# A minibinder against a Phyllobacterium DUF982 protein

The target was a DUF982 domain-containing protein from Phyllobacterium, possibly just one domain of it.

Target sequence: MRKYPFRSVTVATKEVGRYRTITSVEEAGEFLAHDWPAEKGRTHLKARIACLDVMEKAIGVSAAREAFIEAAKESDIYIQEER

The site was mostly helical, with the target's hydrophobic L45, I49, L52 and M55 lying among its charged R42, R48, D53 and E56, and its G29, E30, A33 and H34 alongside. The 94-residue minibinder faced it mainly with helices 3 and 5.

Starting design: SEETEREIEALARIIGSPEVPESEKVEALRELIRKAKRISTVVFIVFEAMGGGQVGKEVISELYNYLVEQAKTKPEAAALLLGWFAEDLKRAMQ

The predicted pose of the binder on its target:
Amino acid sequence: MRKYPFRSVTVATKEVGRYRTITSVEEAGEFLAHDWPAEKGRTHLKARIACLDVMEKAIGVSAAREAFIEAAKESDIYIQEER
Amino acid sequence: SEETEREIEALARIIGSPEVPESEKVEALRELIRKAKRISTVVFIVFEAMGGGQVGKEVISELYNYLVEQAKTKPEAAALLLGWFAEDLKRAMQ
Repeated sequence: MRKYPFRSVTVATKEVGRYRTITSVEEAGEFLAHDWPAEKGRTHLKARIACLDVMEKAIGVSAAREAFIEAAKESDIYIQEER
Repeated sequence: SEETEREIEALARIIGSPEVPESEKVEALRELIRKAKRISTVVFIVFEAMGGGQVGKEVISELYNYLVEQAKTKPEAAALLLGWFAEDLKRAMQ
């Protein structure tokens, strides 16, 4: 079940030349936790916490999306986003 | 409240301090769990300290037990708590 949909964000995966398009907070949280292809830094942790904050209804979906994009950019796996 | 937020910040400093004994950090974590309104506050503080190498297996075990208990009472977050955080902590305790 995919909860809290947002405009897509495309990132690189552990497999060279393979990309993943993330379309929800639930999917972002799963990718951060299980499929992250880089070192897990502070922005990675902040993005995981933002996803949990959405599930606890403490912040909006767009804030978690922004945190996810920031983590992806810091880890140099950011490809593109839907406007 | 402002007073509760200051108490949480003080507990975070204890848990993240290199000079505080592990047993005192466990006690601080138990108090943090009692005072915090959100699971995310507890998780962030411990994971940040863990990333800095400032907590040992006793603190990690205490957080793991907390997340397991929260998963029982918060079904909307249950799969996320078990999948996102608890398994990483379980491996770290080995």

All structures and binding outcomes here were computed, and none was measured. Each trial was compared with the parent, the best design up to that point.

## Helix 5 and the target's central face

Trial 1 combined E76M and F85G. The binder's E76 had formed a salt bridge with target K57, and its F85 had rested against target R48, I49 and L52. The predicted call was much weaker binding, and the parent stayed. The variant could not be placed reliably on the target. Glycine removes the ring and tends to destabilize helices, a plausible cause, though the mutations were not separated.

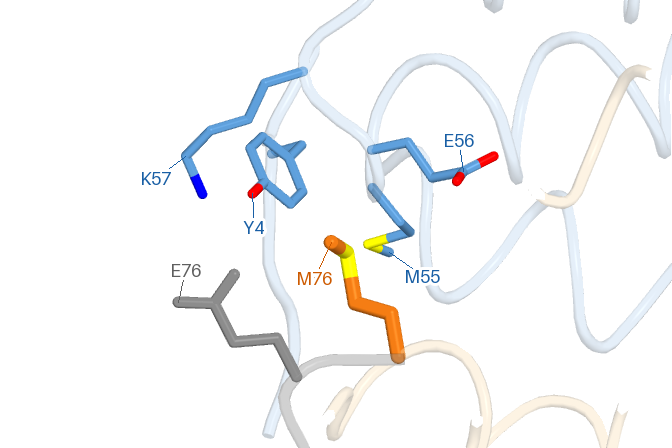
E76M laid onto the parent's pose near target Y4, M55, E56 and K57, with the old side chain gray, the new one orange and target residues blue. Here and below, any dashes link polar atoms that lie close in one sampled model; some don't hold up in repeat predictions, and the text doesn't count them.

## Helix 3 beside target D53

Trial 2 made S40T. The binder's serine had touched target L52, hydrogen-bonded to D53 and made a backbone hydrogen bond to E56. This was a probable impairment of binding, and it was dropped. Threonine kept the D53 bond and touched I49, L52 and D53, but the backbone bond disappeared, as did the binder's salt bridge to K57. The extra methyl may have crowded a close fit.

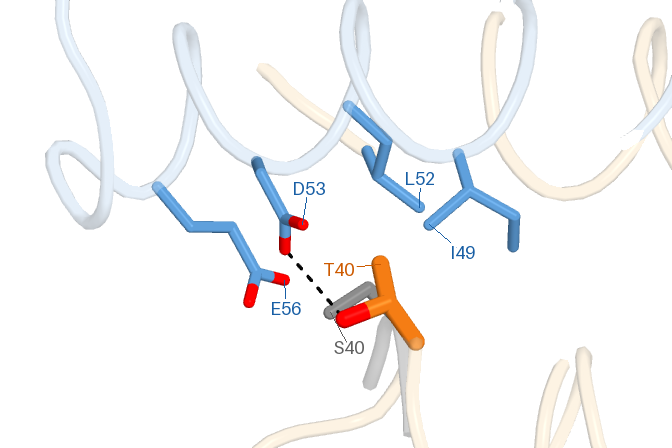
S40T with target I49, L52, D53 and E56.

Trial 3 replaced the same serine, with its bonds to target D53 and E56, through S40V. The interaction was predicted to be greatly weakened, so serine stayed. No dependable bound arrangement emerged. Valine branches like threonine but has no hydroxyl for D53, which suggested that both small size and hydrogen bonding mattered here.

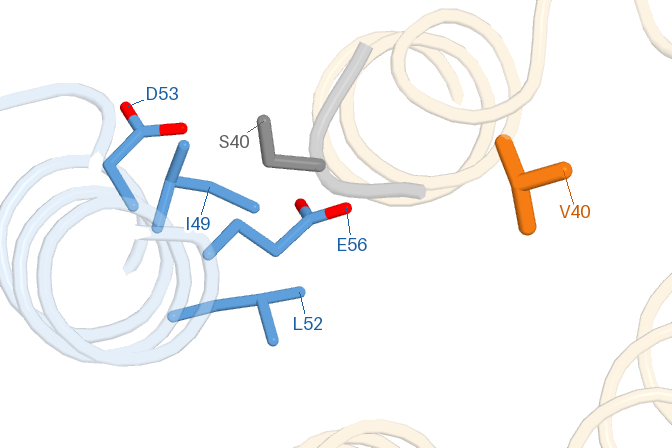
S40V laid onto the parent's pose, with target I49, L52, D53 and E56.

## Helix 5 from target L52 to H34

Trial 4 introduced L81P, where the binder's leucine had leaned on target L52. The modelled association improved greatly, and this variant became the parent. Proline contacted both L52 and M55, while binder E76 lost its bridge to K57 and binder G83 its backbone bond to H34. Proline usually disrupts helices, but here its compact ring, or a local bend, may have seated the helix better on the hydrophobic patch.

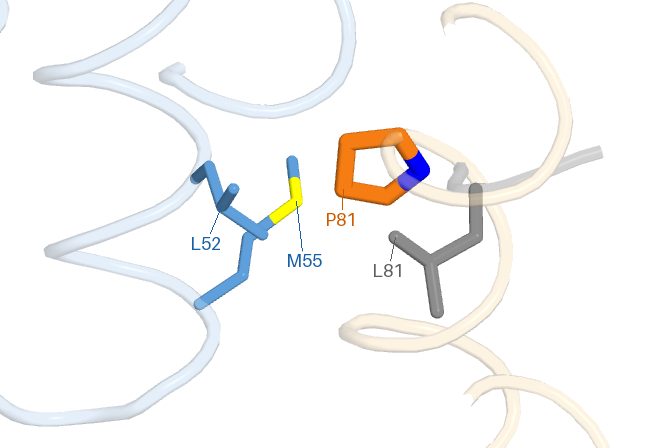
L81P with target L52 and M55.

Trial 5 looked at E87A, at a binder glutamate that had only grazed target H34. The prediction was essentially unchanged binding, and the mutation was not kept. Alanine made no lasting contact, so the glutamate's glancing one had probably contributed little in this parent.

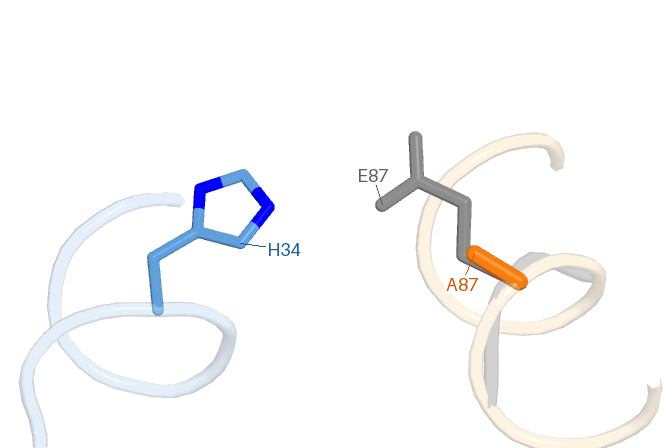
E87A with target H34.

## Around target R42, R48 and L52

Trial 6 paired E48H with P81V. The binder's E48 had made a salt bridge with target R42, and its P81 had sat against L52 and M55. The pair was a probable severe impairment and was discarded. Histidine only brushed L45 and valine only brushed L52, although the G83 backbone bond to target H34 returned. Losing the charge pair, the proline's fit or both could have been responsible.

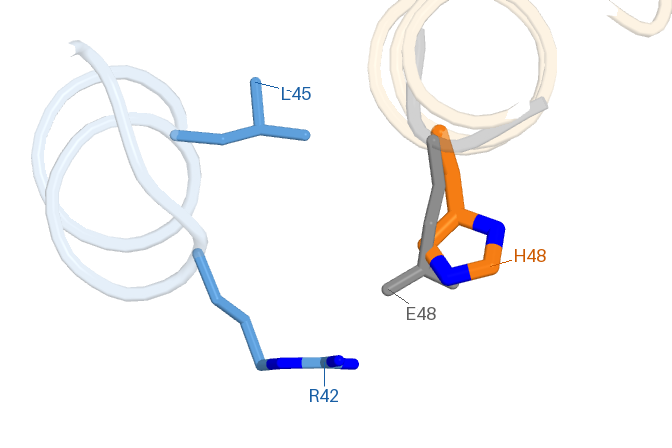
E48H with target R42 and L45.

Trial 7 combined A78K and F85W. The binder's A78 had lightly touched target L52, M55 and E56, while its F85 lay against R48. The computed interaction was weakened, and the parent stood. Lysine found no stable partner, whereas tryptophan reached R48, I49 and L52. Broader contact was thus no guarantee of a gain; the larger ring may have fitted poorly, though lysine could have shared the blame.

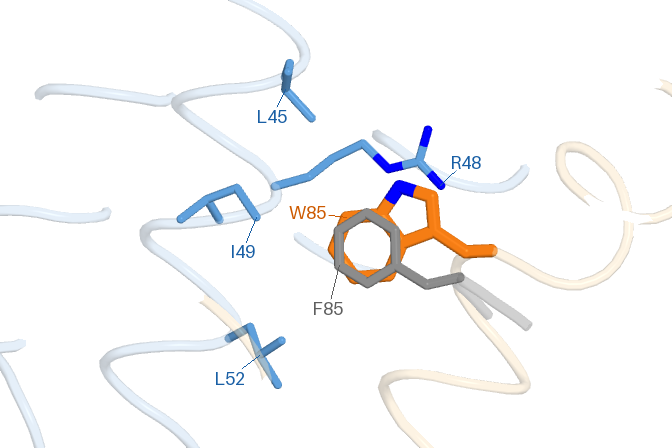
F85W with target L45, R48, I49 and L52.

Trial 8 made D88L, at the binder aspartate that had formed a salt bridge with target R48. Predicted association deteriorated sharply, so aspartate stayed. Leucine scarcely reached R48. Though similar in shape, it cannot balance arginine's charge, which pointed to this bridge as an anchor.

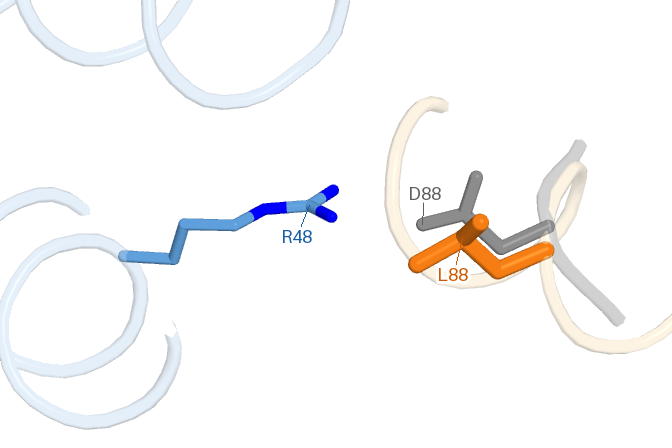
D88L with target R48.

## Along helix 5, from target M55 to R48

Trial 9 looked at A77E with A78Y. The binder's A77 had skimmed target K3 and M55, and its A78 had skimmed L52, M55 and E56. Binding was predicted to stay about the same, and neither mutation was retained. Glutamate made no persistent contact and tyrosine just grazed E56, while binder F85 picked up target I49. Both larger side chains probably found room without engaging the target much.

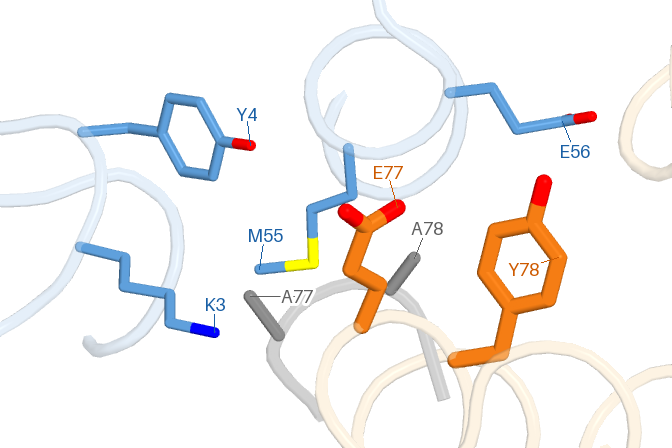
A77E and A78Y with target K3, Y4, M55 and E56.

Trial 10 made F85Y, adding a hydroxyl to the binder ring that had rested on target R48. This was a probable large impairment, and it was set aside. Tyrosine lost steady contact, and neighboring W84 came away from target G29 and E30. New contacts from binder V43 to L52 and binder E76 to Y4 did not compensate. The hydroxyl may have been hard to accommodate in this largely nonpolar spot, shifting the helix.

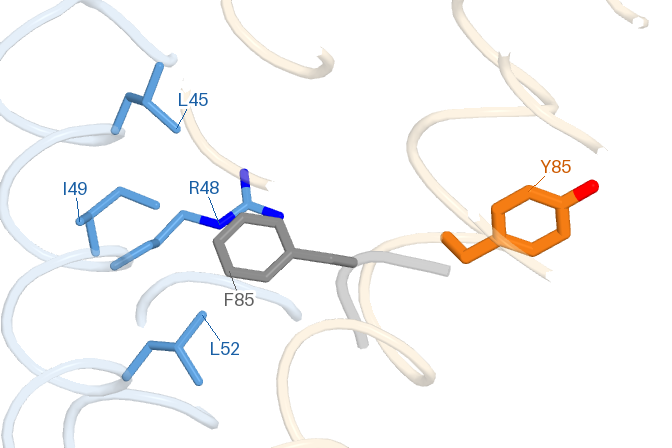
F85Y with target L45, R48, I49 and L52.

Trial 11 paired A78K with L80I. The binder's A78 had been at the fringe of target L52, M55 and E56, and its L80 had touched E26. The predicted interaction was preserved, and the parent was unchanged. Lysine again had no steady partner, and isoleucine met M55. Binder W84 gained target L52, and the G83 bond to H34 reappeared. Lysine being tolerated here made F85W the likelier problem in trial 7.

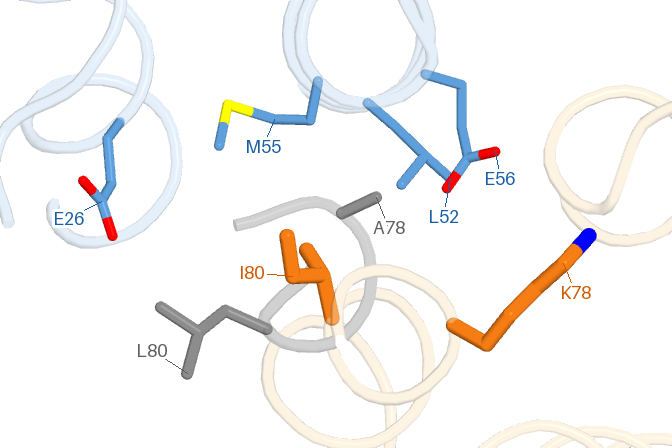
L80I and A78K with target E26, L52, M55 and E56.

## Helix 3 along target L45

Trial 12 combined I39L and F47L. The binder's I39 had made only faint contact with target E56, and its F47 had lain against L45. Modelled association seemed to hold, and neither mutation was carried forward. L39 had no consistent contact and binder R38 left target A58, but L47 still met L45. An aliphatic side chain apparently served about as well as a ring there.

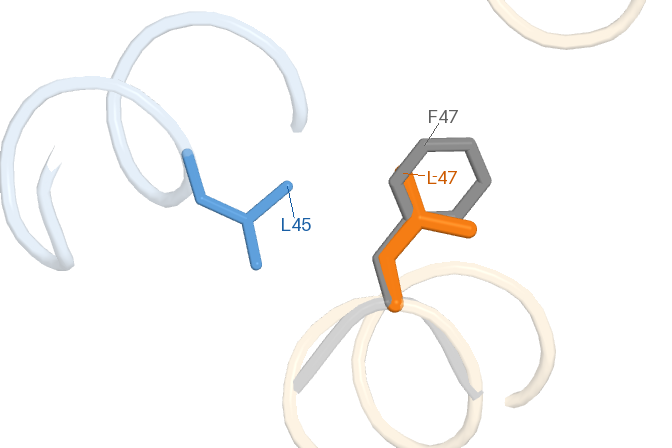
F47L with target L45.

Trial 13 looked at F44Y with E48V. The binder's F44 had covered target L45 and I49, and its E48 had bridged to R42. The predicted call was enhanced binding, and this variant became the parent. Tyrosine hydrogen-bonded to R42 and lay against R42, L45, K46 and I49. Valine also touched R42, and binder K74 gained packing with target E56. A hydrogen bond and wider packing plausibly outweighed the lost salt bridge, though neither mutation could be credited alone.

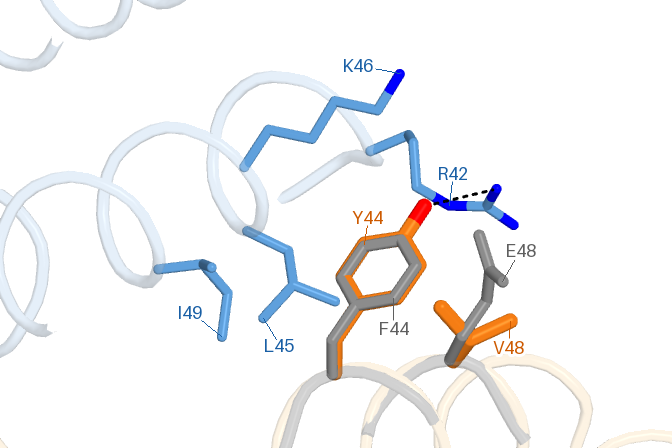
F44Y and E48V with target R42, L45, K46 and I49.

## The edges of the site

Trial 14 made A77V and L80I, where the binder's A77 had touched target K3 and its L80 had touched E26. The pair was a probable impairment and was dropped. Valine met L52, M55 and E56, while isoleucine only skimmed E30. Binder I39 gained contact with E56, but Y44 lost its bond to R42, S40 left I49 and K74 lost its packing with E56. The new contacts may have come at the cost of shifting helix 3.

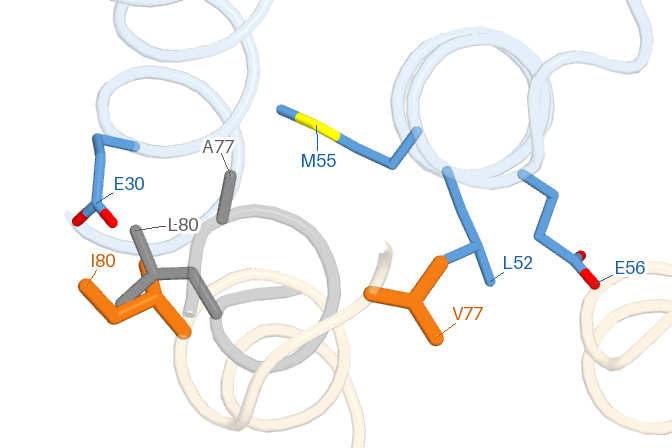
A77V and L80I with target E30, L52, M55 and E56, the old binder laid onto the new pose.

Trial 15 paired E87M with D88Y. In this parent, binder E87 had hydrogen-bonded to target H34, and D88 had bridged to R48. The computed interaction was greatly weakened, so both acids stayed. Neither replacement held a contact, and binder K74 lost its packing with target E56. Given trials 5 and 8, losing the aspartate was the likelier cause.

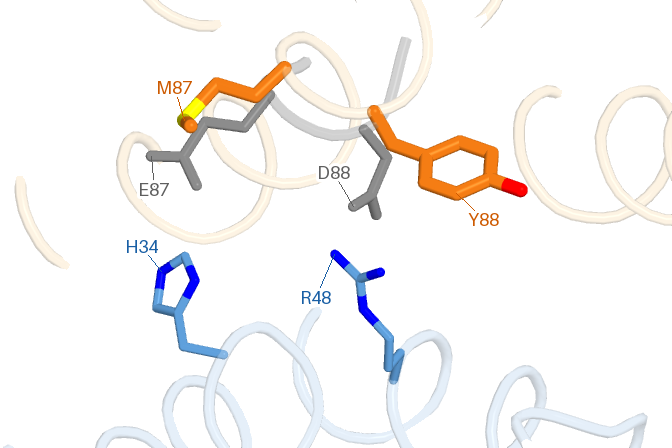
E87M and D88Y with target H34 and R48.

Trial 16 introduced R38Q in a binder loop, where arginine had formed a salt bridge with target D53 and touched A58. Predicted association seemed to hold, and the parent was kept. Glutamine made only passing contact with either residue. Unlike the bridge from binder D88, this one appeared dispensable, perhaps because binder S40 also bonded to D53.

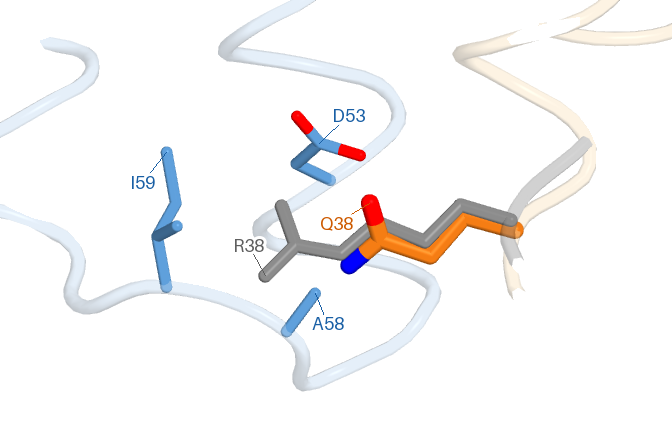
R38Q with target D53, A58 and I59.

## The aromatic stretch of helix 5

Trial 17 looked at L82V with F85Y. The binder's L82 had pressed against target L52, and its F85 against R48 and L52. The prediction was much weaker binding, and both mutations were discarded. The shorter valine lost contact, while tyrosine kept both partners this time. Binder R38 and I39 gained contacts with target E56, but Y44 came off R42 and S40 off I49. As in trial 10, the hydroxyl may have displaced the binder, with valine possibly adding to the loss.

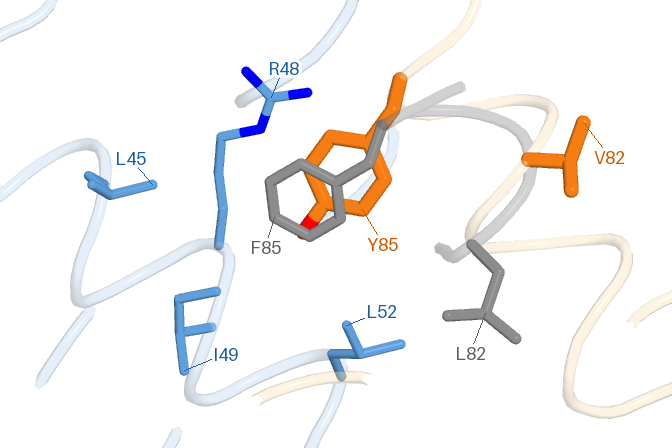
F85Y and L82V with target L45, R48, I49 and L52.

Trial 18 combined W84F and E87R. The binder's W84 had spread over target G29, E30, A33 and H34, and its E87 had hydrogen-bonded to H34. This was a probable large impairment, and the parent remained. Both replacements kept those partners. Elsewhere, binder K74 lost target E56 and S40 lost I49, while I39 and S40 gained backbone bonds to E56. The local contacts did not explain the drop; a smaller ring or a positive charge near target R48 might have contributed.

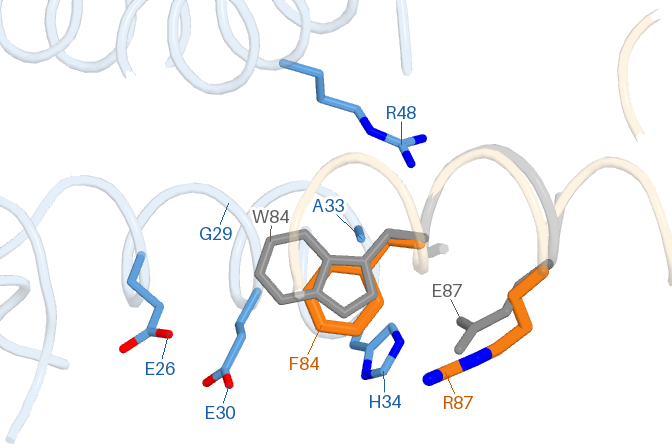
W84F and E87R with target E26, G29, E30, A33, H34 and R48.

## What this target wants from a binder

The best design came from trial 13 and carried F44Y, E48V and L81P. It was predicted to bind far better than the start, with a confidently modelled interface.

Final design: SEETEREIEALARIIGSPEVPESEKVEALRELIRKAKRISTVVYIVFVAMGGGQVGKEVISELYNYLVEQAKTKPEAAALPLGWFAEDLKRAMQ

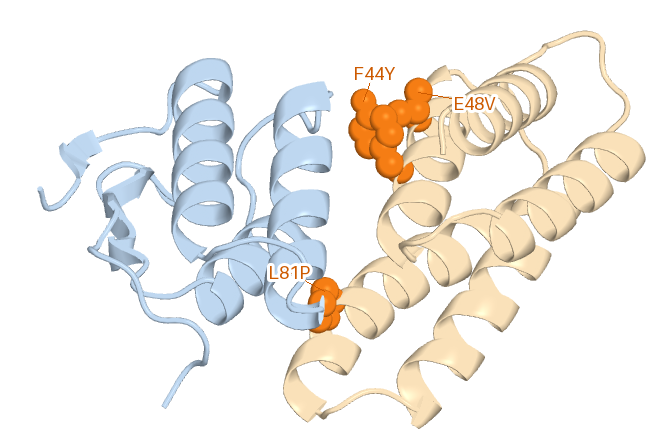
The whole final complex, with the target pale blue, the binder pale orange and side chains differing from the start as orange spheres.

On binder helix 5, the predictions favored proline at 81 against target L52 and M55, phenylalanine at 85 against R48 and L52, and aspartate at 88 to pair with R48. They also supported keeping binder L82 and W84, though these were changed only alongside other mutations. On helix 3, they favored a small hydroxyl-bearing serine at 40 for target D53, and tyrosine at 44 together with valine at 48 around target R42.

Binder positions 38, 39, 47 and 78 appeared more forgiving, while tolerance at 77, 80 and 87 varied with the substitution and its context. The predictions argued against branched side chains at binder position 40, uncharged replacements at 88, and tyrosine, or probably glycine or tryptophan, at 85.